# Mutations in a minibinder designed against ribosomal protein uS8

The target is small ribosomal subunit protein uS8 from Thermus thermophilus.

Target sequence: MLTDPIADMLTRIRNATRVYKESTDVPASRFKEEILRILAREGFIKGYERVDVDGKPYLRVYLKYGPRRQGPDPRPEQVIHHIRRISKPGRRVYVGVKEIPRVRRGLGIAILSTSKGVLTDREARKLGVGGELICEVW

Starting binder sequence: GPYRQFDPEDRELIRSQLRFLLADEDSPVWPYRRRLLRLLVNGDPSEAGAAAAEAQAEEEVEDEEAARADLRRLLEQAEEEEAEEQ

Modelled complex:
Amino acid sequence: MLTDPIADMLTRIRNATRVYKESTDVPASRFKEEILRILAREGFIKGYERVDVDGKPYLRVYLKYGPRRQGPDPRPEQVIHHIRRISKPGRRVYVGVKEIPRVRRGLGIAILSTSKGVLTDREARKLGVGGELICEVW
Amino acid sequence: GPYRQFDPEDRELIRSQLRFLLADEDSPVWPYRRRLLRLLVNGDPSEAGAAAAEAQAEEEVEDEEAARADLRRLLEQAEEEEAEEQ
């Protein structure tokens, strides 16, 4: 039993990128799918697809990397430098529109669950809504 | 310039994103990011400056070809400023 399925997904993504996997699978949910759509749109992952693994629905997340580094380490640059769960079961974090953080001067994003859907910090500010602060990425 | 007023971690992230945008020349999803990076590199690094850059990047319209050339110039400028800090 997972007490925080969202934290599990974010950890699987983080771990998979650090070892340069092409993809990673997570158990499917609508909320996870909404988060992945934002990550893809914002350029942090290539995309995702729904797959069936042993008869169970999963989301296959296709990971994204930057250009090859110059110097002795030839591996590609990471695109996701940081991905962190903020609001957690048992310690929820809610913000009003004026309290929505700007992540790394706007170089990163925060993802919020709001009355108008799952949104980035920029979208939530533009629409004038606050919500639950789900995670940040940069 | 204003780029040097960012702390080292933010400067590295700016360069990383510039390199990524230049390498992904067929990506249609980054026009906002492209404009934001230009505005941040040339603007006030304060919270008020970041808010202004976000607002301006949202409303701007750019020619795609000119924007790509500008990205290359921004990365070259950032790399030059890093070399000067040695």
């Amino acid at each position: 039993m997972l007490t925080d399925p969202i934290a599990d997904m974010l950890t699987r993504i983080r771990n998979a990128t650090r070892v340069y996997k092409e993809s990673t699978d997570v158990p499917a949910s609508r909320f996870k799918e909404e988060i992945l759509r934002i990550l893809a749109r914002e350029g942090f992952i290539k995309g995702y697809e729904r797959v069936d693994v042993d008869g169970k629905p999963y989301l296959r997340v296709y990971l994204k990397y930057g250009p090859r580094r110059q110097g002795p380490d030839p591996r590609p640059e990471q695109v996701i430098h940081h991905i962190r769960r903020i609001s957690k079961p048992g310690r929820r974090v809610y913000v009003g529109v004026k309290e929505i953080p700007r992540v790394r001067r706007g170089l990163g994003i925060a993802i919020l669950s709001t009355s108008k859907g799952v949104l980035t910090d920029r979208e939530a500010r533009k629409l004038g809504v606050g919500g639950e602060l789900i995670c940040e990425v940069w | 310039g204003p780029y040097r007023q960012f702390d080292p971690e933010d400067r590295e992230l700016i360069r990383s994103q510039l390199r990524f945008l230049l390498a992904d020349e067929d990506s249609p999803v980054w026009p906002y990011r492209r404009r934001l990076l230009r505005l941040l590199v040339n603007g006030d690094p304060s919270e008020a400056g970041a808010a202004a850059a976000e607002a301006q990047a949202e409303e701007e319209v750019e020619d795609e070809e000119a924007a790509r050339a500008d990205l290359r110039r921004l990365l070259e400028q950032a790399e030059e400023e890093e070399a000067e800090e040695q």

All structures and binding effects described here are computed, not measured.

(1) D10M, L13R and E54D are introduced into the starting binder, and predicted binding is greatly reduced. M10 trades a salt bridge with target R104 for packing against target R105 and L107. R13 keeps the leucine's contacts with target H81, L107 and W138 but puts a positive charge beside target R104. The shorter D54 loses the salt bridges to target R102 and R125, and the binder shifts. A poorer charge match to this arginine-rich surface is a likely cause. The starting design remains the current lead.

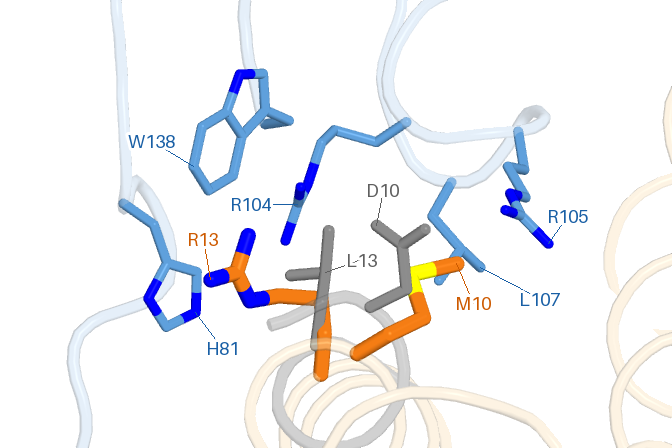
Binder L13R and D10M beside target H81, R104, R105, L107 and W138, with old side chains in gray, new ones in orange and target residues in blue. Dashes in these pictures mark polar contacts in a single prediction; the text goes by what most predictions agree on, which may be fewer bonds.

(2) With L13Y, R19Y and Y32D, the modelled interaction gets much weaker. In the current lead, L13 nestles among target H81, R104, L107 and W138, R19 pairs with target E77, and Y32 lies against target R122. The mutant cannot be placed reliably on the target, so its contacts offer no explanation.

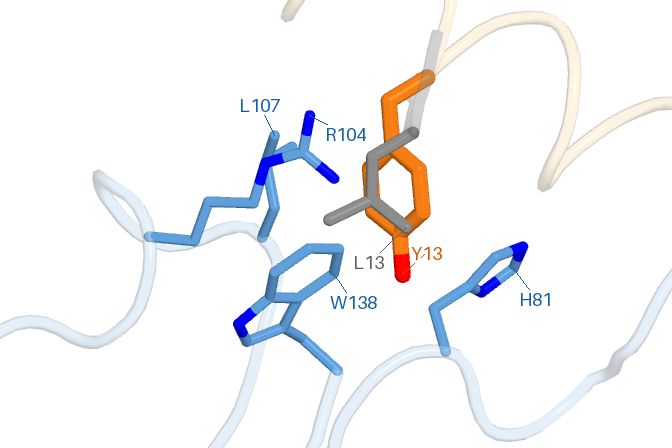
Binder L13Y with target H81, R104, L107 and W138.

(3) The combination L13W, R33Y, L40K and E54D sharply reduces predicted binding. W13 keeps the leucine's neighbours and hydrogen-bonds to target H81. In helix 2, however, Y33 gives up the arginine's bonds to target E42 and the backbone of target G106 and L107, while K40 loses the hydrophobic contact with target L107. D54 again lacks the glutamate's salt bridges, and the binder moves. Any of these changes could contribute.

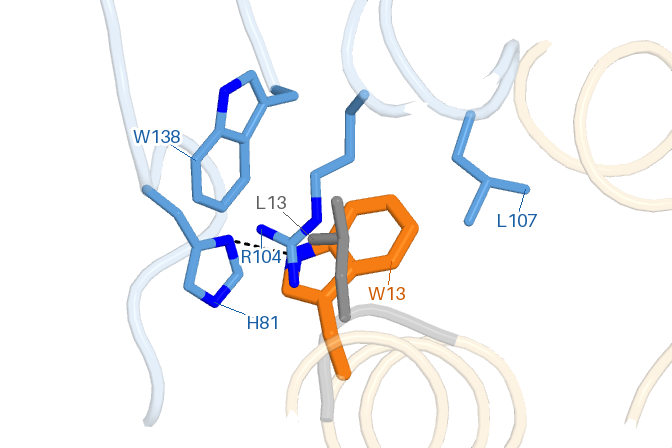
Target H81, R104, L107 and W138 around binder L13W.

(4) F6L and F20V together improve predicted binding slightly. In the binder's N-terminal loop, L6 settles against target R105, which the phenylalanine only grazes. In helix 1, V20 stays in contact with target V79 but no longer with target K64. Binder D10 also gains a salt bridge to target R105, so closer engagement of that arginine may account for the gain. This mutant becomes the current lead.

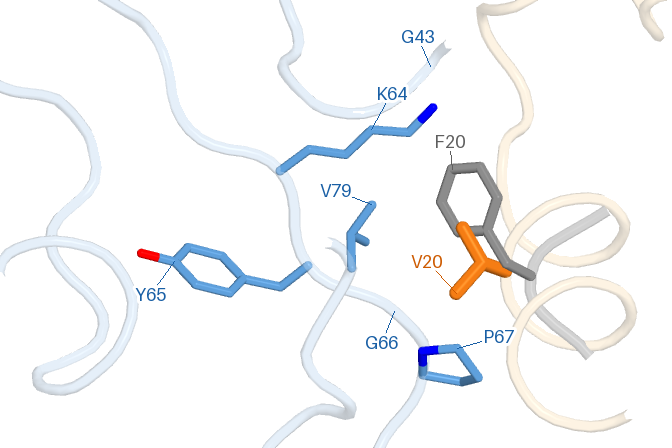
Binder F20V near target K64, P67 and V79.

(5) Predicted binding is essentially unchanged by P8R, V20N, N42E and A55E. N20 replaces nonpolar packing against target V79 with a hydrogen bond to the backbone of target Q78, possibly an even exchange. The other mutated positions make no lasting contact with the target before or after. The mutations are not retained.

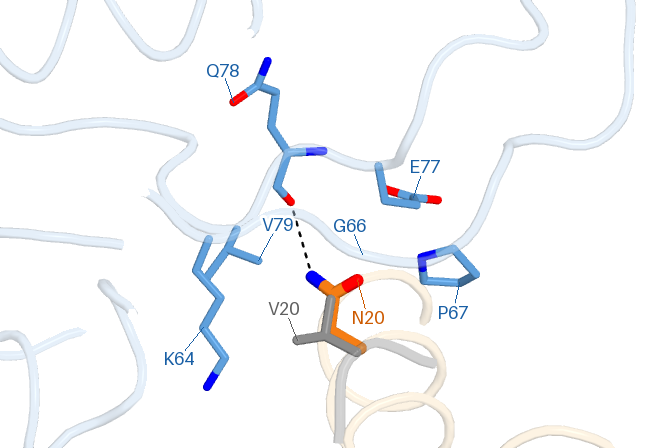
Binder V20N with target E77, Q78, V79 and nearby residues.

(6) A mutant carrying Q5R, L6Y, P45D and E58D has a slightly weaker modelled interaction. All are loop positions. R5 stays clear of the target, and Y6 rests on target R105 as the leucine does. D45 swaps a backbone hydrogen bond to target R105 for a salt bridge, and D58 pairs with target R122 as well as K126. Losses elsewhere, including the backbone hydrogen bond from binder E9 to target R104, may offset the added charge pairing. The current lead is kept.

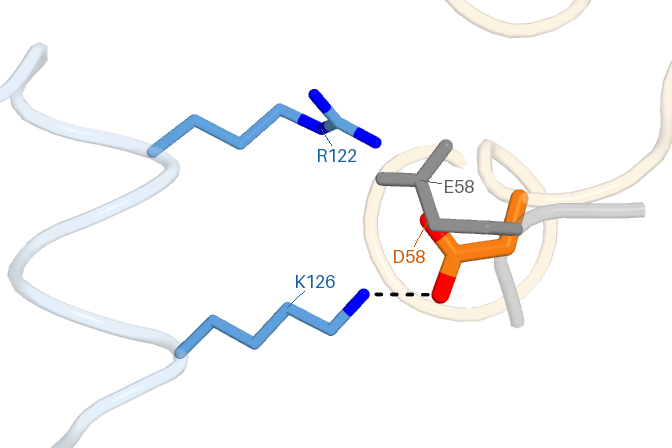
Binder E58D with target R122 and K126.

(7) V29A, A50I and Q56R make the modelled interaction stronger. The small loop residue A29 lies against target E42, whereas the valine has no stable partner. In helix 3, I50 extends the alanine's contact with target R102 to target R105 as well, while position 56 remains off the interface. Arginine has an aliphatic stem that can accept a hydrophobic neighbour, so added packing is a plausible explanation, although no mutation is tested alone. All three pass into the current lead.

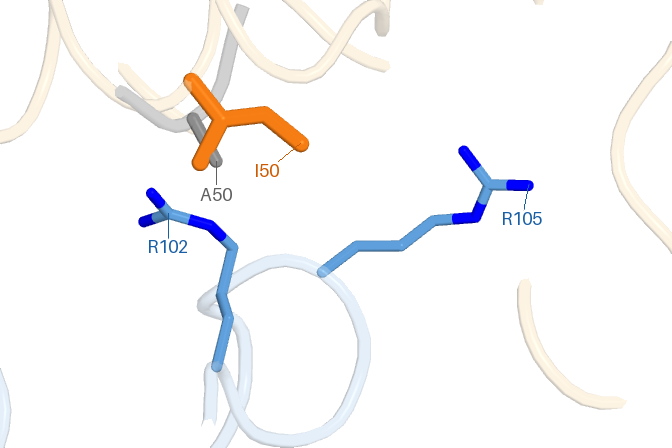
Binder A50I alongside target R102 and R105.

(8) V20Y, W30F, Y32R and I50L leave predicted binding about where it is. Y20 keeps contact with target V79 and hydrogen-bonds to target K64 and the backbone of target G43. R32 exchanges a hydrogen bond to the backbone of target G106 for a salt bridge with target E42, but brings like charge close to target R122. L50 packs as the isoleucine does, and position 30 has no consistent contact. Gains and costs may cancel, and the current lead stands.

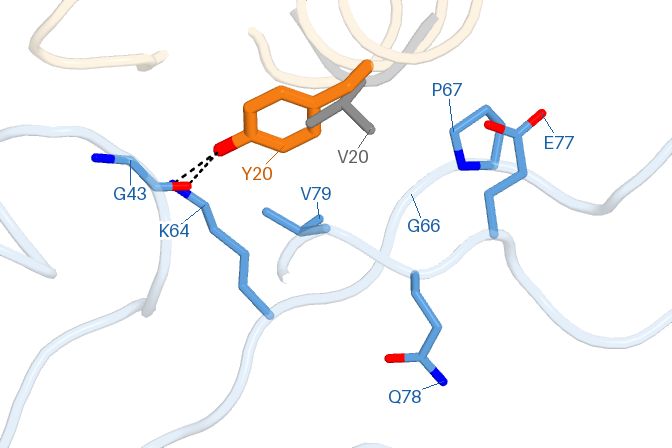
Binder V20Y among target residues including G43, K64 and V79.

(9) On introducing I14V, Y32F and R33Q, predicted binding is reduced. V14 still touches target L107. F32 lacks the hydroxyl available for bonding to the backbone of target G106 and moves from target R122 to L107, while Q33 loses the hydrogen bond to the backbone of target L107. The whole binder is repositioned, and its L36 parts from target G106. The combined changes may loosen its hold on this target loop.

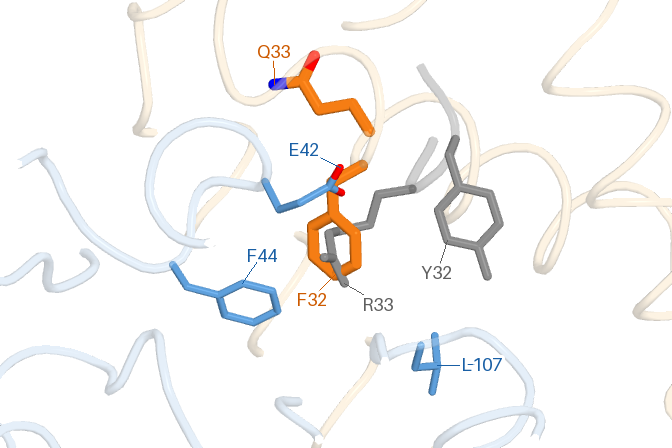
Binder Y32F and R33Q with target E42, F44 and L107, the old binder superimposed on the new pose.

(10) R4A, Q17F and E47D weaken the modelled interaction severely. F17 in helix 1 still lies against target L107, but its ring cannot reproduce the glutamine's hydrogen bond to that residue's backbone. D47 only brushes target R102, the glutamate's salt-bridge partner, and position 4 is off the interface. Loss of the backbone bond is a plausible cause, though it is not isolated here.

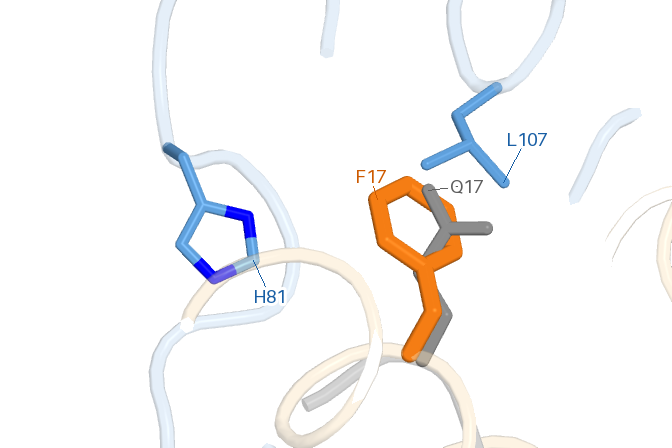
Binder Q17F next to target H81 and L107.

(11) The pair Y32H and L40Q brings a large reduction in predicted binding. H32 stays against target R122 but drops the hydrogen bond to target G106. Q40 bonds to the backbone of target R105 at the expense of the leucine's packing against target R105 and L107. As in mutant 3, a polar residue at binder position 40 accompanies a large loss, suggesting that hydrophobic cover matters here.

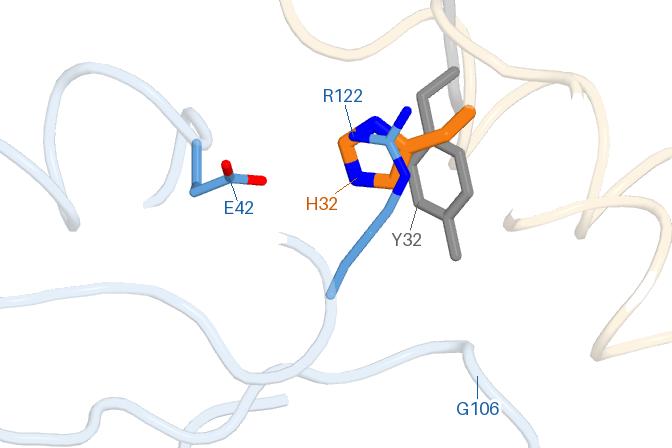
Binder Y32H with target E42, G106 and R122.

(12) With Y32F and E47D, predicted binding is effectively unchanged. F32 keeps its ring against target R122 without the hydrogen bond to target G106, so that bond appears dispensable. D47 preserves the salt bridge to target R102, and its tolerance here points further toward Q17F as the problem in mutant 10. The current lead is retained.

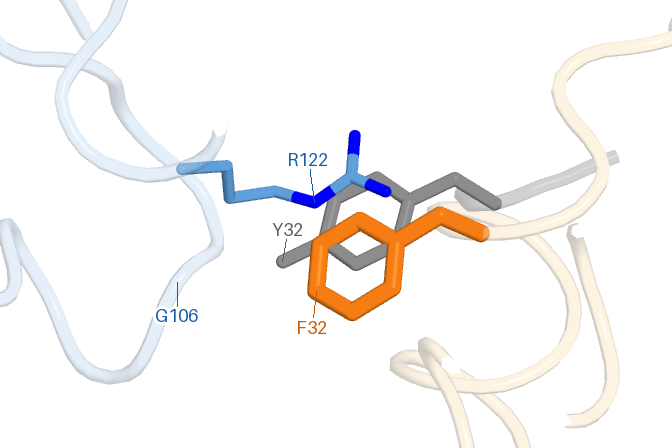
Binder Y32F beside target G106 and R122.

(13) I14V and E62P make no appreciable difference to the modelled interaction. The smaller V14 still reaches target L107, and binder loop position 62 has no regular partner in either form. I14V alone therefore seems unlikely to explain mutant 9. Neither mutation is carried forward.

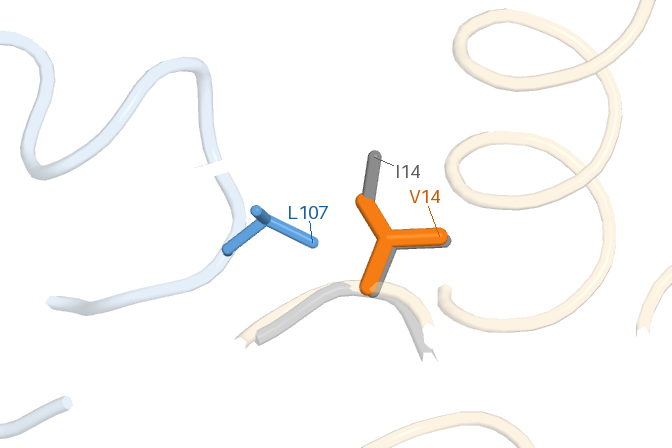
Binder I14V and target L107.

(14) For P2A, W30F and Y32F, predicted binding stays level with the current lead, which is kept. Position 2 remains out of contact, F30 only skims target R41 and E42, and F32 again rests against target R122. This supports the view that the ring at binder position 32 can do without its hydroxyl.

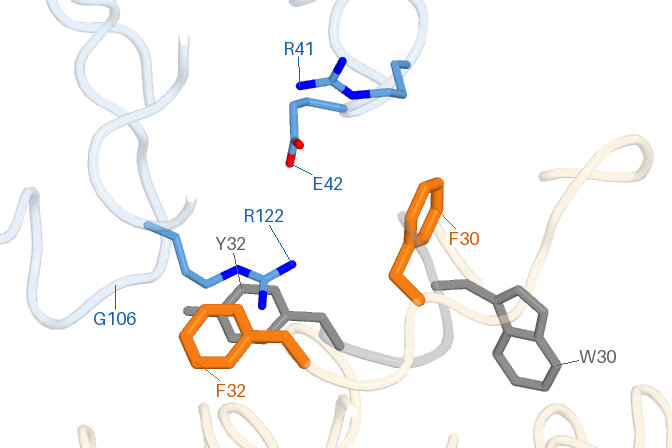
Binder Y32F and W30F with target R41, E42, G106 and R122.

(15) Pairing W30F with E47D leaves the modelled interaction about as strong as before. Neither aromatic residue at binder position 30 engages the target consistently, and either acid at position 47 pairs with target R102. Charge may matter more than length at the latter site. The current lead does not change.

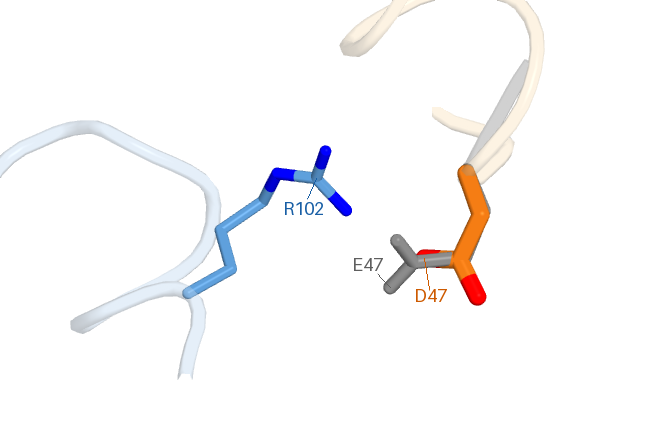
Binder E47D and target R102.

(16) Y32F, E47D, A53V and E60P together improve predicted binding. F32 keeps its contact with target R122 while losing the bond to target G106, and D47 remains paired with target R102. Comparison with mutant 12 implicates the addition of A53V in helix 3, E60P in the following loop, or both. Neither has a stable target contact, so the contacts do not explain the gain; an effect on the binder's own conformation is possible. This mutant becomes the current lead.

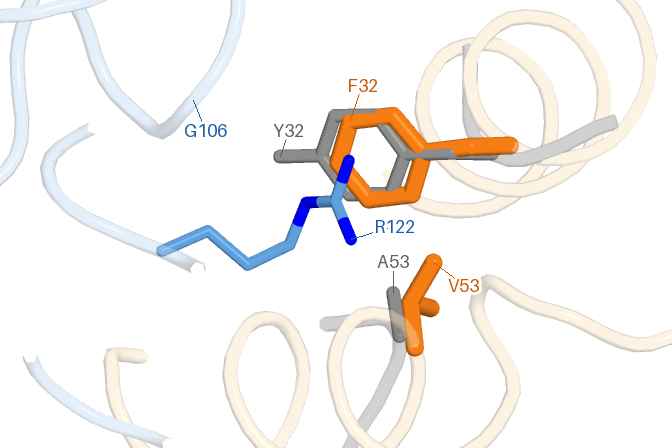
Binder Y32F and A53V, shown with target G106 and R122.

(17) After D7E, E12A, E25P and R33Q, predicted binding is much the same. Binder positions 7, 12 and 25 have no lasting target contacts before or after. Q33 forfeits the salt bridge with target E42 and the hydrogen bonds to the backbone of target G106 and L107. These bonds appear less important than they look, at least in this background, and the loss in mutant 9 probably depends on its particular combination of residues. The current lead is kept.

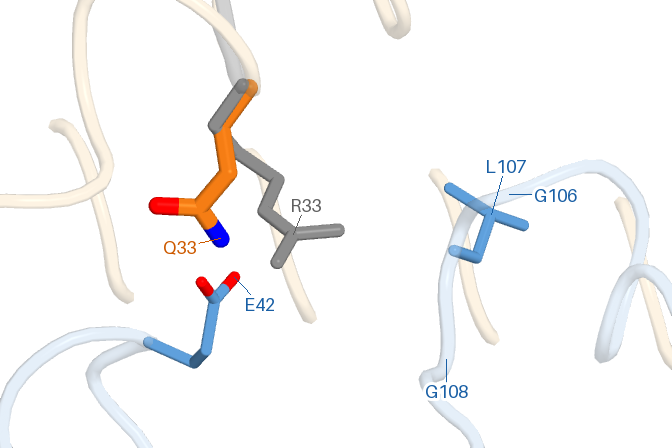
Binder R33Q with target E42, G106, L107 and G108.

The best design overall is mutant 16, whose predicted binding is greatly improved over the start. It carries F6L, F20V, V29A, Y32F, E47D, A50I, A53V, Q56R and E60P.

Final binder sequence: GPYRQLDPEDRELIRSQLRVLLADEDSPAWPFRRRLLRLLVNGDPSDAGIAAVEARAEEPVEDEEAARADLRRLLEQAEEEEAEEQ

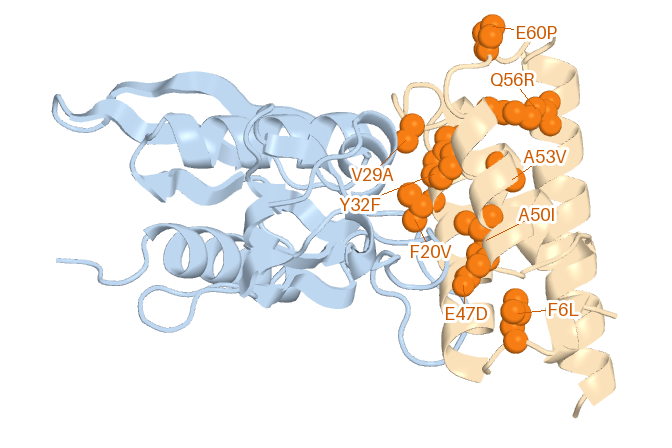
The final complex, with the target in pale blue, the binder in pale orange and side chains that differ from the start as orange spheres.

The predictions favor a binder that surrounds the target's R104–L107 loop with aliphatic side chains, here L13, I14, L36 and L40, while binder Q17 hydrogen-bonds to the backbone of target L107. Around this core they favor acids facing the target's basic residues: binder D10 opposite R104 and R105, either acid at position 47 opposite R102, E54 opposite R102 and R125, and E58 opposite K126. Aliphatic packing against the target's arginines, from binder L6 and I50, accompanies predicted gains, as does a small residue at position 29. Binder position 20 accepts varied side chains, position 32 takes tyrosine or phenylalanine, and R33 can be replaced in the final background.

The changes to avoid are those that accompany large predicted losses: arginine or a bulky aromatic at binder position 13, a polar or charged residue at 40, phenylalanine at 17, removal of the acid at 10, and shortening of E54 to aspartate. Each occurs only alongside other mutations, so its individual cost remains an inference.